The problem posed by this site is one of mixed chemistry. Much of the surface is greasy, built from leucine, isoleucine, valine and phenylalanine side chains on helices, but lysines and acidic residues are interspersed among them. A binder must cover the hydrophobic part while placing its own charges where they meet opposite ones. The target is the ADP-ribosylation factor of Polysphondylium violaceum, a member of a family of small GTPases known for regulating membrane traffic. The binder is a 64-residue minibinder made of three helices. All structures and outcomes described here were computed, not measured, and whether any of these designs truly binds is unknown.

Target sequence: MSLQYIFNLVGDFINKIYSLFEGTKDAKIAMIGLDNAGKTTLLYKLKLGEVVTTIPTIGFNVETVEYKNLNFTVFDVGGQERLRVLWRHYFEGVKAIIYLIDSSDLERVNETKEELMKVLENDTLRDATLLIYANKQDNPHALTVSQLADRLDLHSIKNRKWFIQPAIATQGIGMYEGLEWLSKSLKESK

Starting binder sequence: ESELIRRIKEAMREFVKENRGSEAVELLKSRLEREADAFEKAGHEEIARPLREWAKFVEELMNQ

The starting design could not be placed on the target with any confidence, so it served as the first template without a trustworthy interface. Each step below was compared with the template current at that point.

Step 1 was the mutation E46L, in helix 3 of the binder, and it was computed to be favorable. With E46 there was no reliable placement to describe. With L46 the model became interpretable, and the new side chain lay against I17 of the target. The likely reason is that leucine suits a greasy neighbor better than a charged glutamate does. E46L was carried into the template.

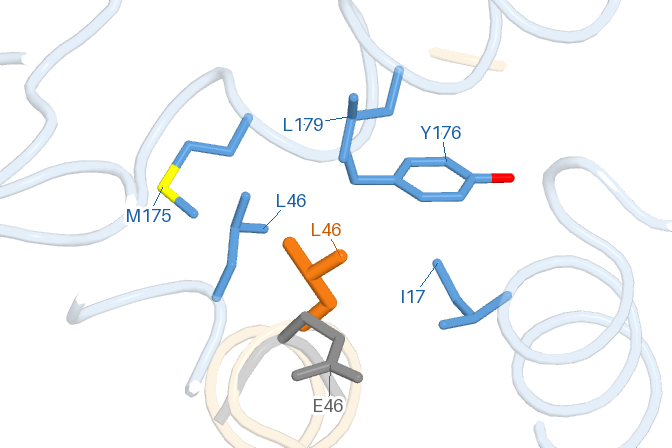
E46L, with the old side chain in gray, the new one in orange and the target's I17, L46, M175, Y176 and L179 in blue; the old binder is laid onto the new pose. Throughout, dashed lines are the polar contacts of just the one model drawn; a bond that most other predictions lack is treated as absent in the text.

Step 2 was E45L, at the neighboring position in helix 3, and predicted affinity was essentially unchanged. E45 had rested against the target's K45; L45 kept that contact and added the target's Y44. Elsewhere, the binder's L27 lost its contact with the target's L3, which may have offset the gain. The template kept E45.

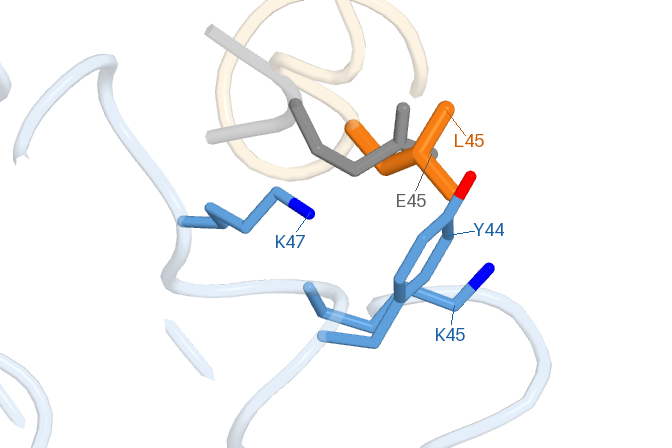
E45L beside the target's Y44, K45 and K47.

Step 3 was H44K, in the loop before helix 3, and it scored level with the template. Both the histidine and the lysine only grazed the target's Y18. With so little contact on either side of the change, a flat result is unsurprising. H44 stayed.

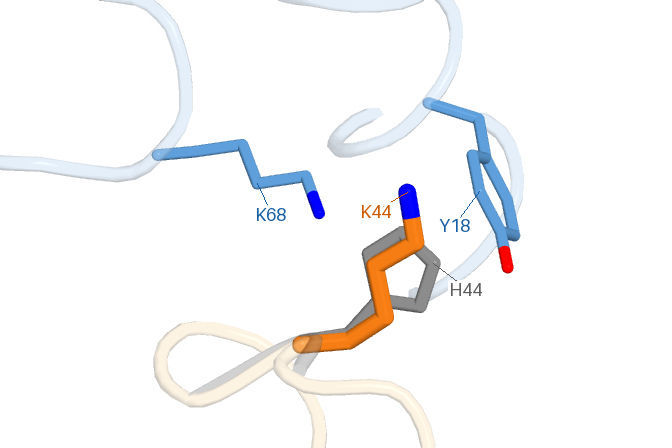
H44K near the target's Y18 and K68, with the old binder laid onto the new pose.

Step 4 was R49D, in helix 3, and computed binding went up. R49 had made only slight contact with the target's Q171 and I173. D49 formed a salt bridge with the target's K45 and also touched G172. The inferred reason is charge: an arginine has nothing to offer a lysine, whereas an aspartate attracts it. R49D joined E46L in the template.

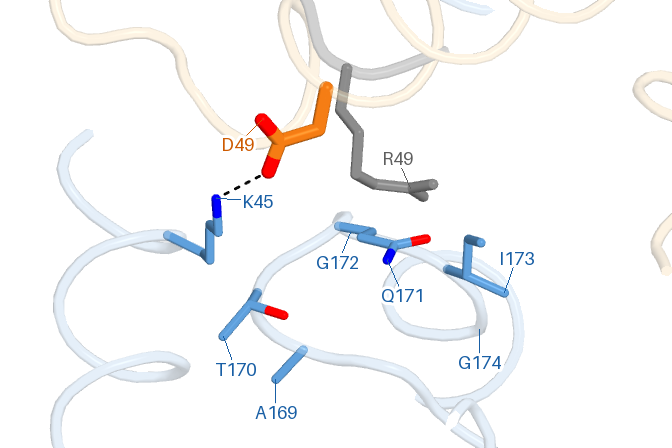
R49D with the target's K45, A169, T170, Q171, G172, I173 and G174.

Step 5 was L4A, in helix 1, and the modelled interface neither improved nor deteriorated. L4 had touched the target's L9, D12, F13 and K16, while the much smaller A4 reached only K16. The binder's I8, however, now made contact with F13, which may have made up for part of the loss. L4 was retained.

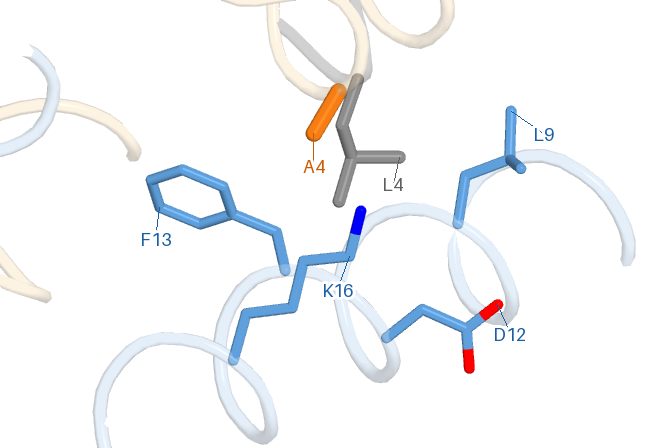
L4A with the target's L9, D12, F13 and K16.

Step 6 was F15L, also in helix 1, and predicted affinity held steady. F15 had covered the target's M1, S2, L3 and I6; L15 kept only L3 and I6. The binder's A11 gained contact with I6, while its L32 let go of F7. Leucine is smaller than phenylalanine but still hydrophobic, which probably explains why the change was tolerated. The template kept F15.

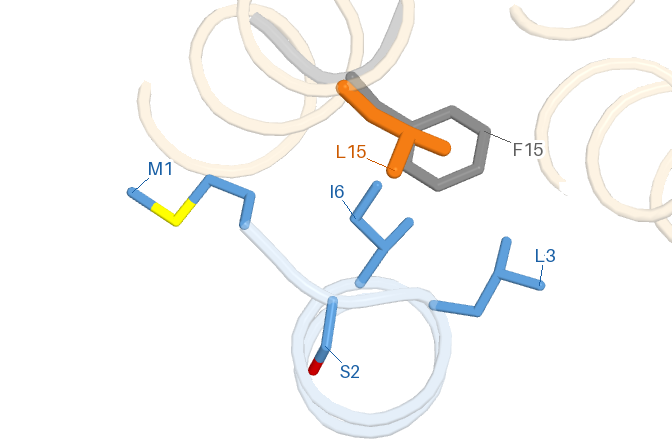
F15L with the target's M1, S2, L3 and I6.

Step 7 was E1L, at the very start of the chain, and it was computed to be unfavorable. E1 had merely brushed the target's E177. L1 gained a great deal: contacts with the target's F13, K16, I17, Y176 and E180, plus a hydrogen bond from its backbone to E180. The cost appeared at the other end of the interface, where the binder's E45 exchanged its salt bridge with the target's K45 for one with K47, and D49 lost its contact with G172. These shifts may have contributed, but the contacts do not fully explain the decline. E1 remained.

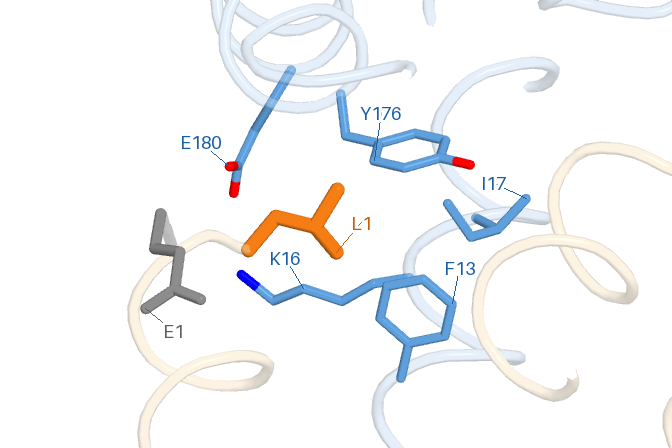
E1L with the target's F13, K16, I17, Y176 and E180, the old binder laid onto the new pose.

Step 8 was L27A, in helix 2, and it made no real difference to computed binding. L27 had rested on the target's L3, and the shorter A27 kept no lasting contact. The binder's E14 also lost its contact with M1, while E53 gained one with I173. L27 seems to have contributed little that the rest of the interface could not spare. It stayed in the template.

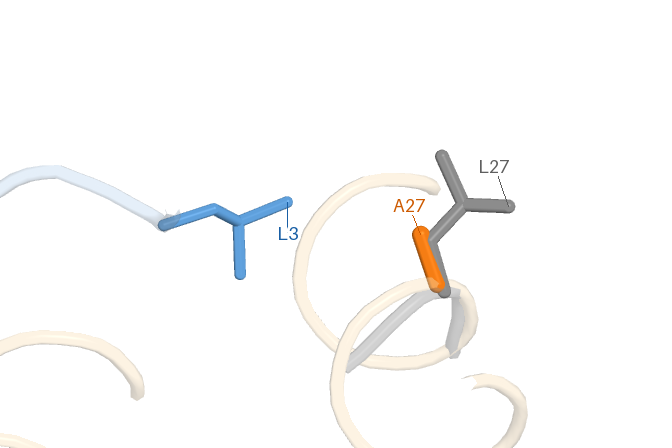
L27A beside the target's L3.

Step 9 was A11P, in the middle of helix 1, and predicted affinity fell sharply. A11 had sat against the target's M1 and Y5. With P11 the binder could no longer be placed reliably, so there were no new contacts to compare. Proline fits poorly inside a helix, and damage to helix 1 is the probable cause. A11 was kept.

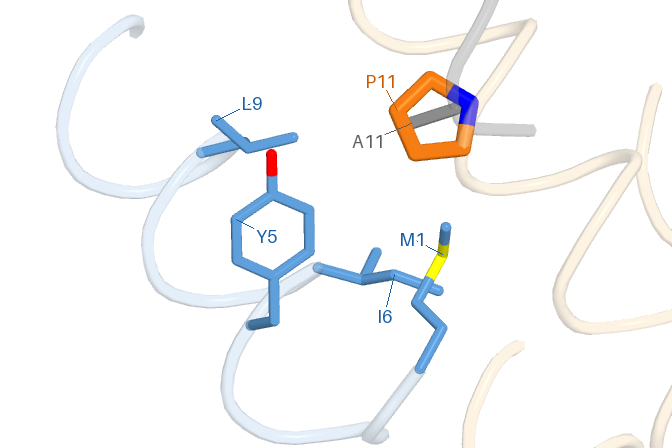
A11P with the target's M1, Y5, I6 and L9.

Step 10 was F15Y, in helix 1, and it scored about even with the template. F15 and Y15 touched the same four target residues: M1, S2, L3 and I6. Tyrosine keeps the aromatic ring and adds a hydroxyl, for which the model showed no new partner. Together with the earlier F15L, this suggests that the position accepts several large side chains. F15 was retained.

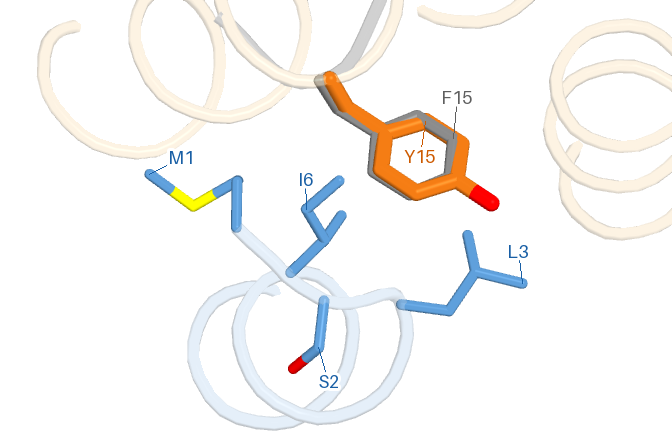
F15Y with the target's M1, S2, L3 and I6.

Step 11 was E53I, in helix 3, and the modelled interface was no better and no worse. E53 had lightly touched the target's Q171 and I173, whereas I53 settled against I173. That is a sensible greasy pairing, yet it brought no predicted benefit, and the contacts do not show why. E53 stayed.

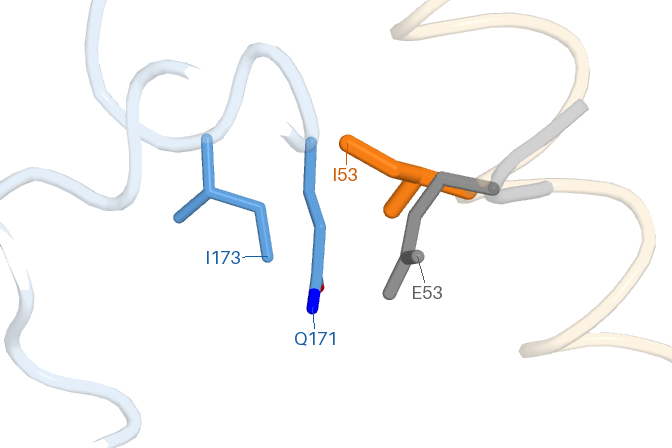
E53I with the target's Q171 and I173.

Step 12 was E45L once more, now on a template containing D49, and it was computed to be favorable. E45 had both touched the target's K45 and formed a salt bridge with it. L45 gave up that salt bridge but rested on Y44 and K45, and the binder's E53 gained contact with I173. One reading is that, with D49 available to pair with K45, the glutamate could be spared for a hydrophobic side chain. That would also fit the flat result of the same mutation before D49 was present. E45L was added to the template.

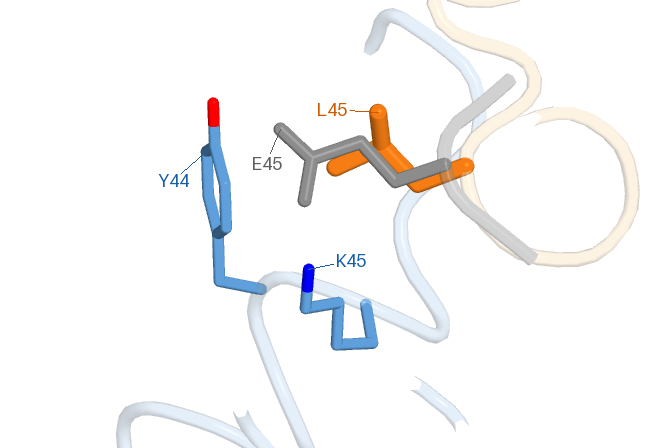
E45L with the target's Y44 and K45.

Step 13 paired E1Q, at the start of the chain, with M12N in helix 1, and computed binding went down steeply. E1 had only skimmed the target's E177, while M12 had lain against I6. The double mutant had no dependable placement, so neither new side chain could be assigned a contact. Polar asparagine is a poor match for I6, which may have mattered, but the two mutations were not tested apart. Neither was kept.

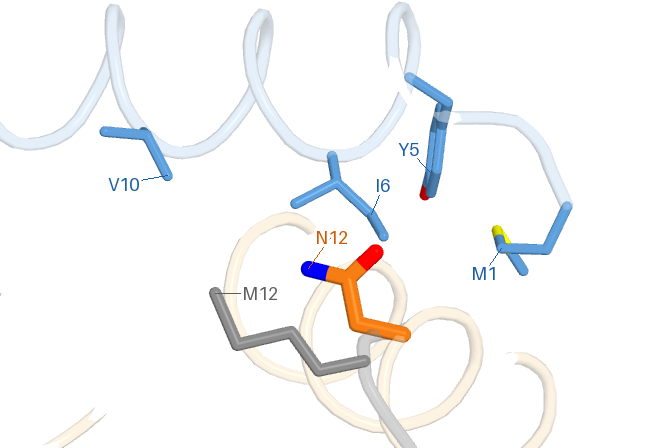
M12N near the target's M1, Y5, I6 and V10, with the variant laid onto the earlier design's pose.

Step 14 combined E14M in helix 1 with P50A in helix 3, and the pair scored below the template. M14 made fuller contact with the target's M1 than E14 had, and A50 still touched F13, as P50 did. The binder's L46, though, moved off I17 and L179 and onto M175, while H44 gained contact with Y18. The lost leucine contacts may account for the drop, but blame cannot be divided between the two mutations. E14 and P50 stayed.

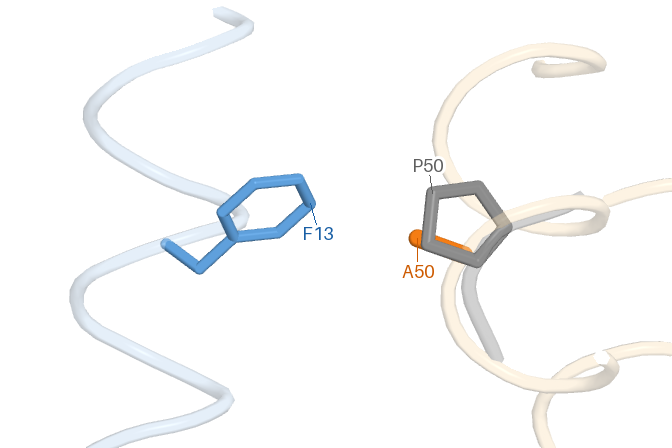
P50A beside the target's F13.

Step 15 was E53N, in helix 3, and predicted affinity rose. E53 had been in contact with the target's I173. N53 instead used its side chain to hydrogen-bond with the backbone of Q171. An uncharged polar group that finds a partner seems to suit this spot better than the glutamate did, or than the isoleucine that had brought no gain. E53N entered the template.

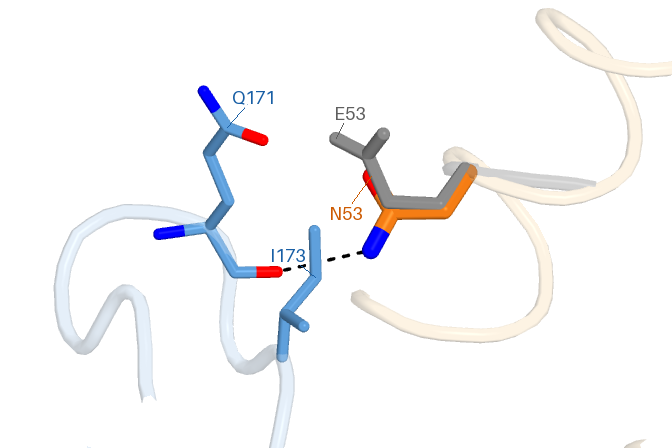
E53N with the target's Q171 and I173.

Step 16 joined L4A in helix 1 to H44K in the loop before helix 3, and the modelled interface improved. L4 had touched the target's D12, F13 and K16; A4 kept only K16, while the binder's I8 picked up F13 and R7 lost L9. H44 had rested on the target's L48, and K44 merely grazed Y18. Each mutation had been neutral alone on an earlier template, so the gain belongs to the pair in this newer setting, and the thinner contacts do not explain it. Both were carried forward.

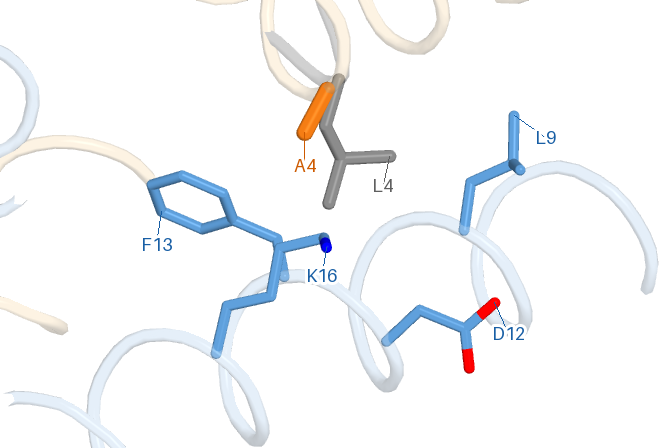
L4A with the target's L9, D12, F13 and K16.

Step 17 put S2T, near the start of the chain, together with I5E in helix 1, and the result was computed to be unfavorable. S2 had touched the target's Y176 and E177 and hydrogen-bonded to E177 through its backbone; T2 kept the contacts but not that bond, although E1 formed a similar one. E5 still lay against F13 but brought its negative charge close to E177. Repulsion between like charges is a plausible cause, though the mutations were not separated. S2 and I5 remained.

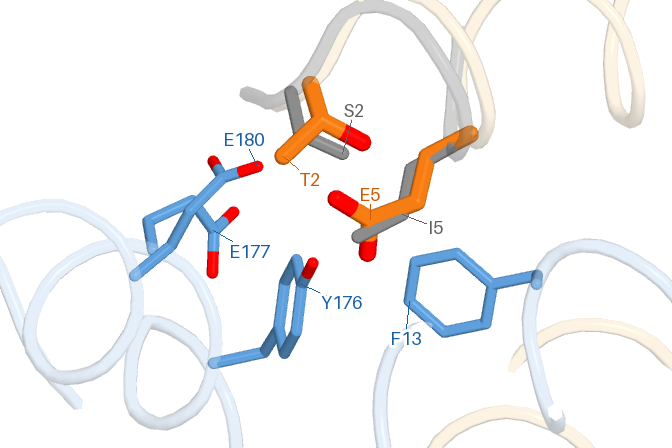
S2T and I5E with the target's F13, Y176, E177 and E180.

Step 18 set E14F in helix 1 alongside A24T in helix 2, and predicted affinity barely moved. E14 and F14 both rested on the target's M1. A24 had only skimmed L3, and T24 had no lasting contact. Swapping a charge for an aromatic ring at position 14 changed little in the contacts, in keeping with the result. The template was left as it stood.

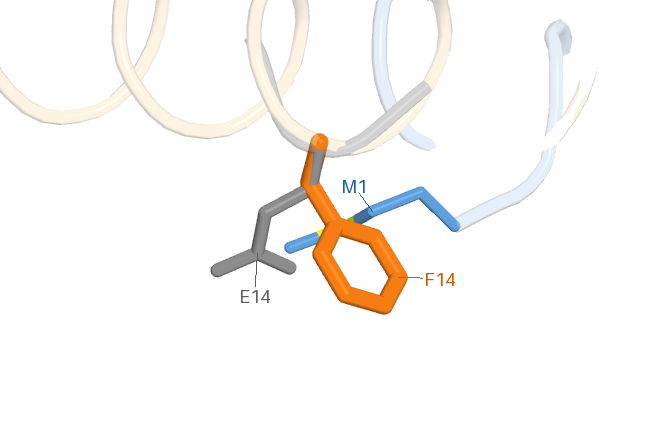
E14F beside the target's M1.

The best design overall was therefore the template set at step 16, which carries L4A, H44K, E45L, E46L, R49D and E53N. It is predicted to be far better than the starting design, and its modelled interface is a confident one.

Final binder sequence: ESEAIRRIKEAMREFVKENRGSEAVELLKSRLEREADAFEKAGKLLIADPLRNWAKFVEELMNQ

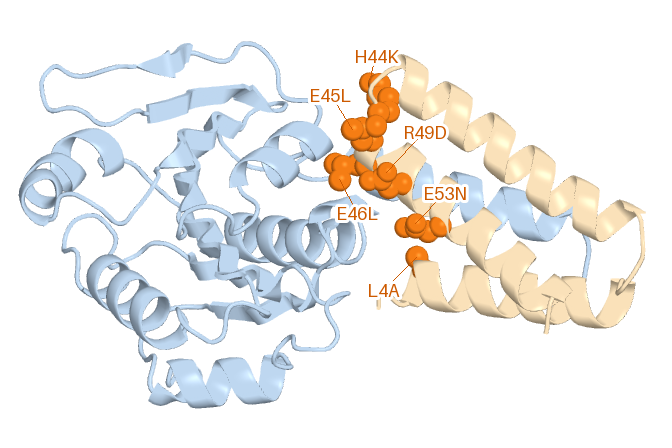
The whole final complex, with the target in pale blue, the binder in pale orange and the side chains that differ from the start shown as orange spheres.

What the predictions favor for this target is a hydrophobic core with a few well-placed polar contacts. In helix 1 of the binder, I5 and I8 cover the target's F13, M12 meets I6, and F15 spans M1, S2, L3 and I6. Position 15 calls for a large hydrophobic or aromatic side chain, since leucine and tyrosine did about as well as phenylalanine. In helix 2, L28, R31 and L32 all reach F7, and F39 lies on I14. In helix 3, L46 and I47 cover I17, while P50 and W54 sit against F13.

The polar contacts are more specific. Position 49 favors an acid that can pair with the target's K45, and with that acid in place, leucine is favored at position 45. Position 53 favors asparagine, which reaches the backbone of Q171. Alanine at position 4 and lysine at position 44 are favored together, for reasons the contacts leave open.

The predictions advise most clearly against proline at position 11 in helix 1. Leucine at position 1 was also unfavorable, despite its many new contacts, so added contact alone is no guarantee of a better score. Two further cautions are less certain, because they come from paired mutations: a polar side chain at position 12, facing I6, and an acid at position 5, near E177.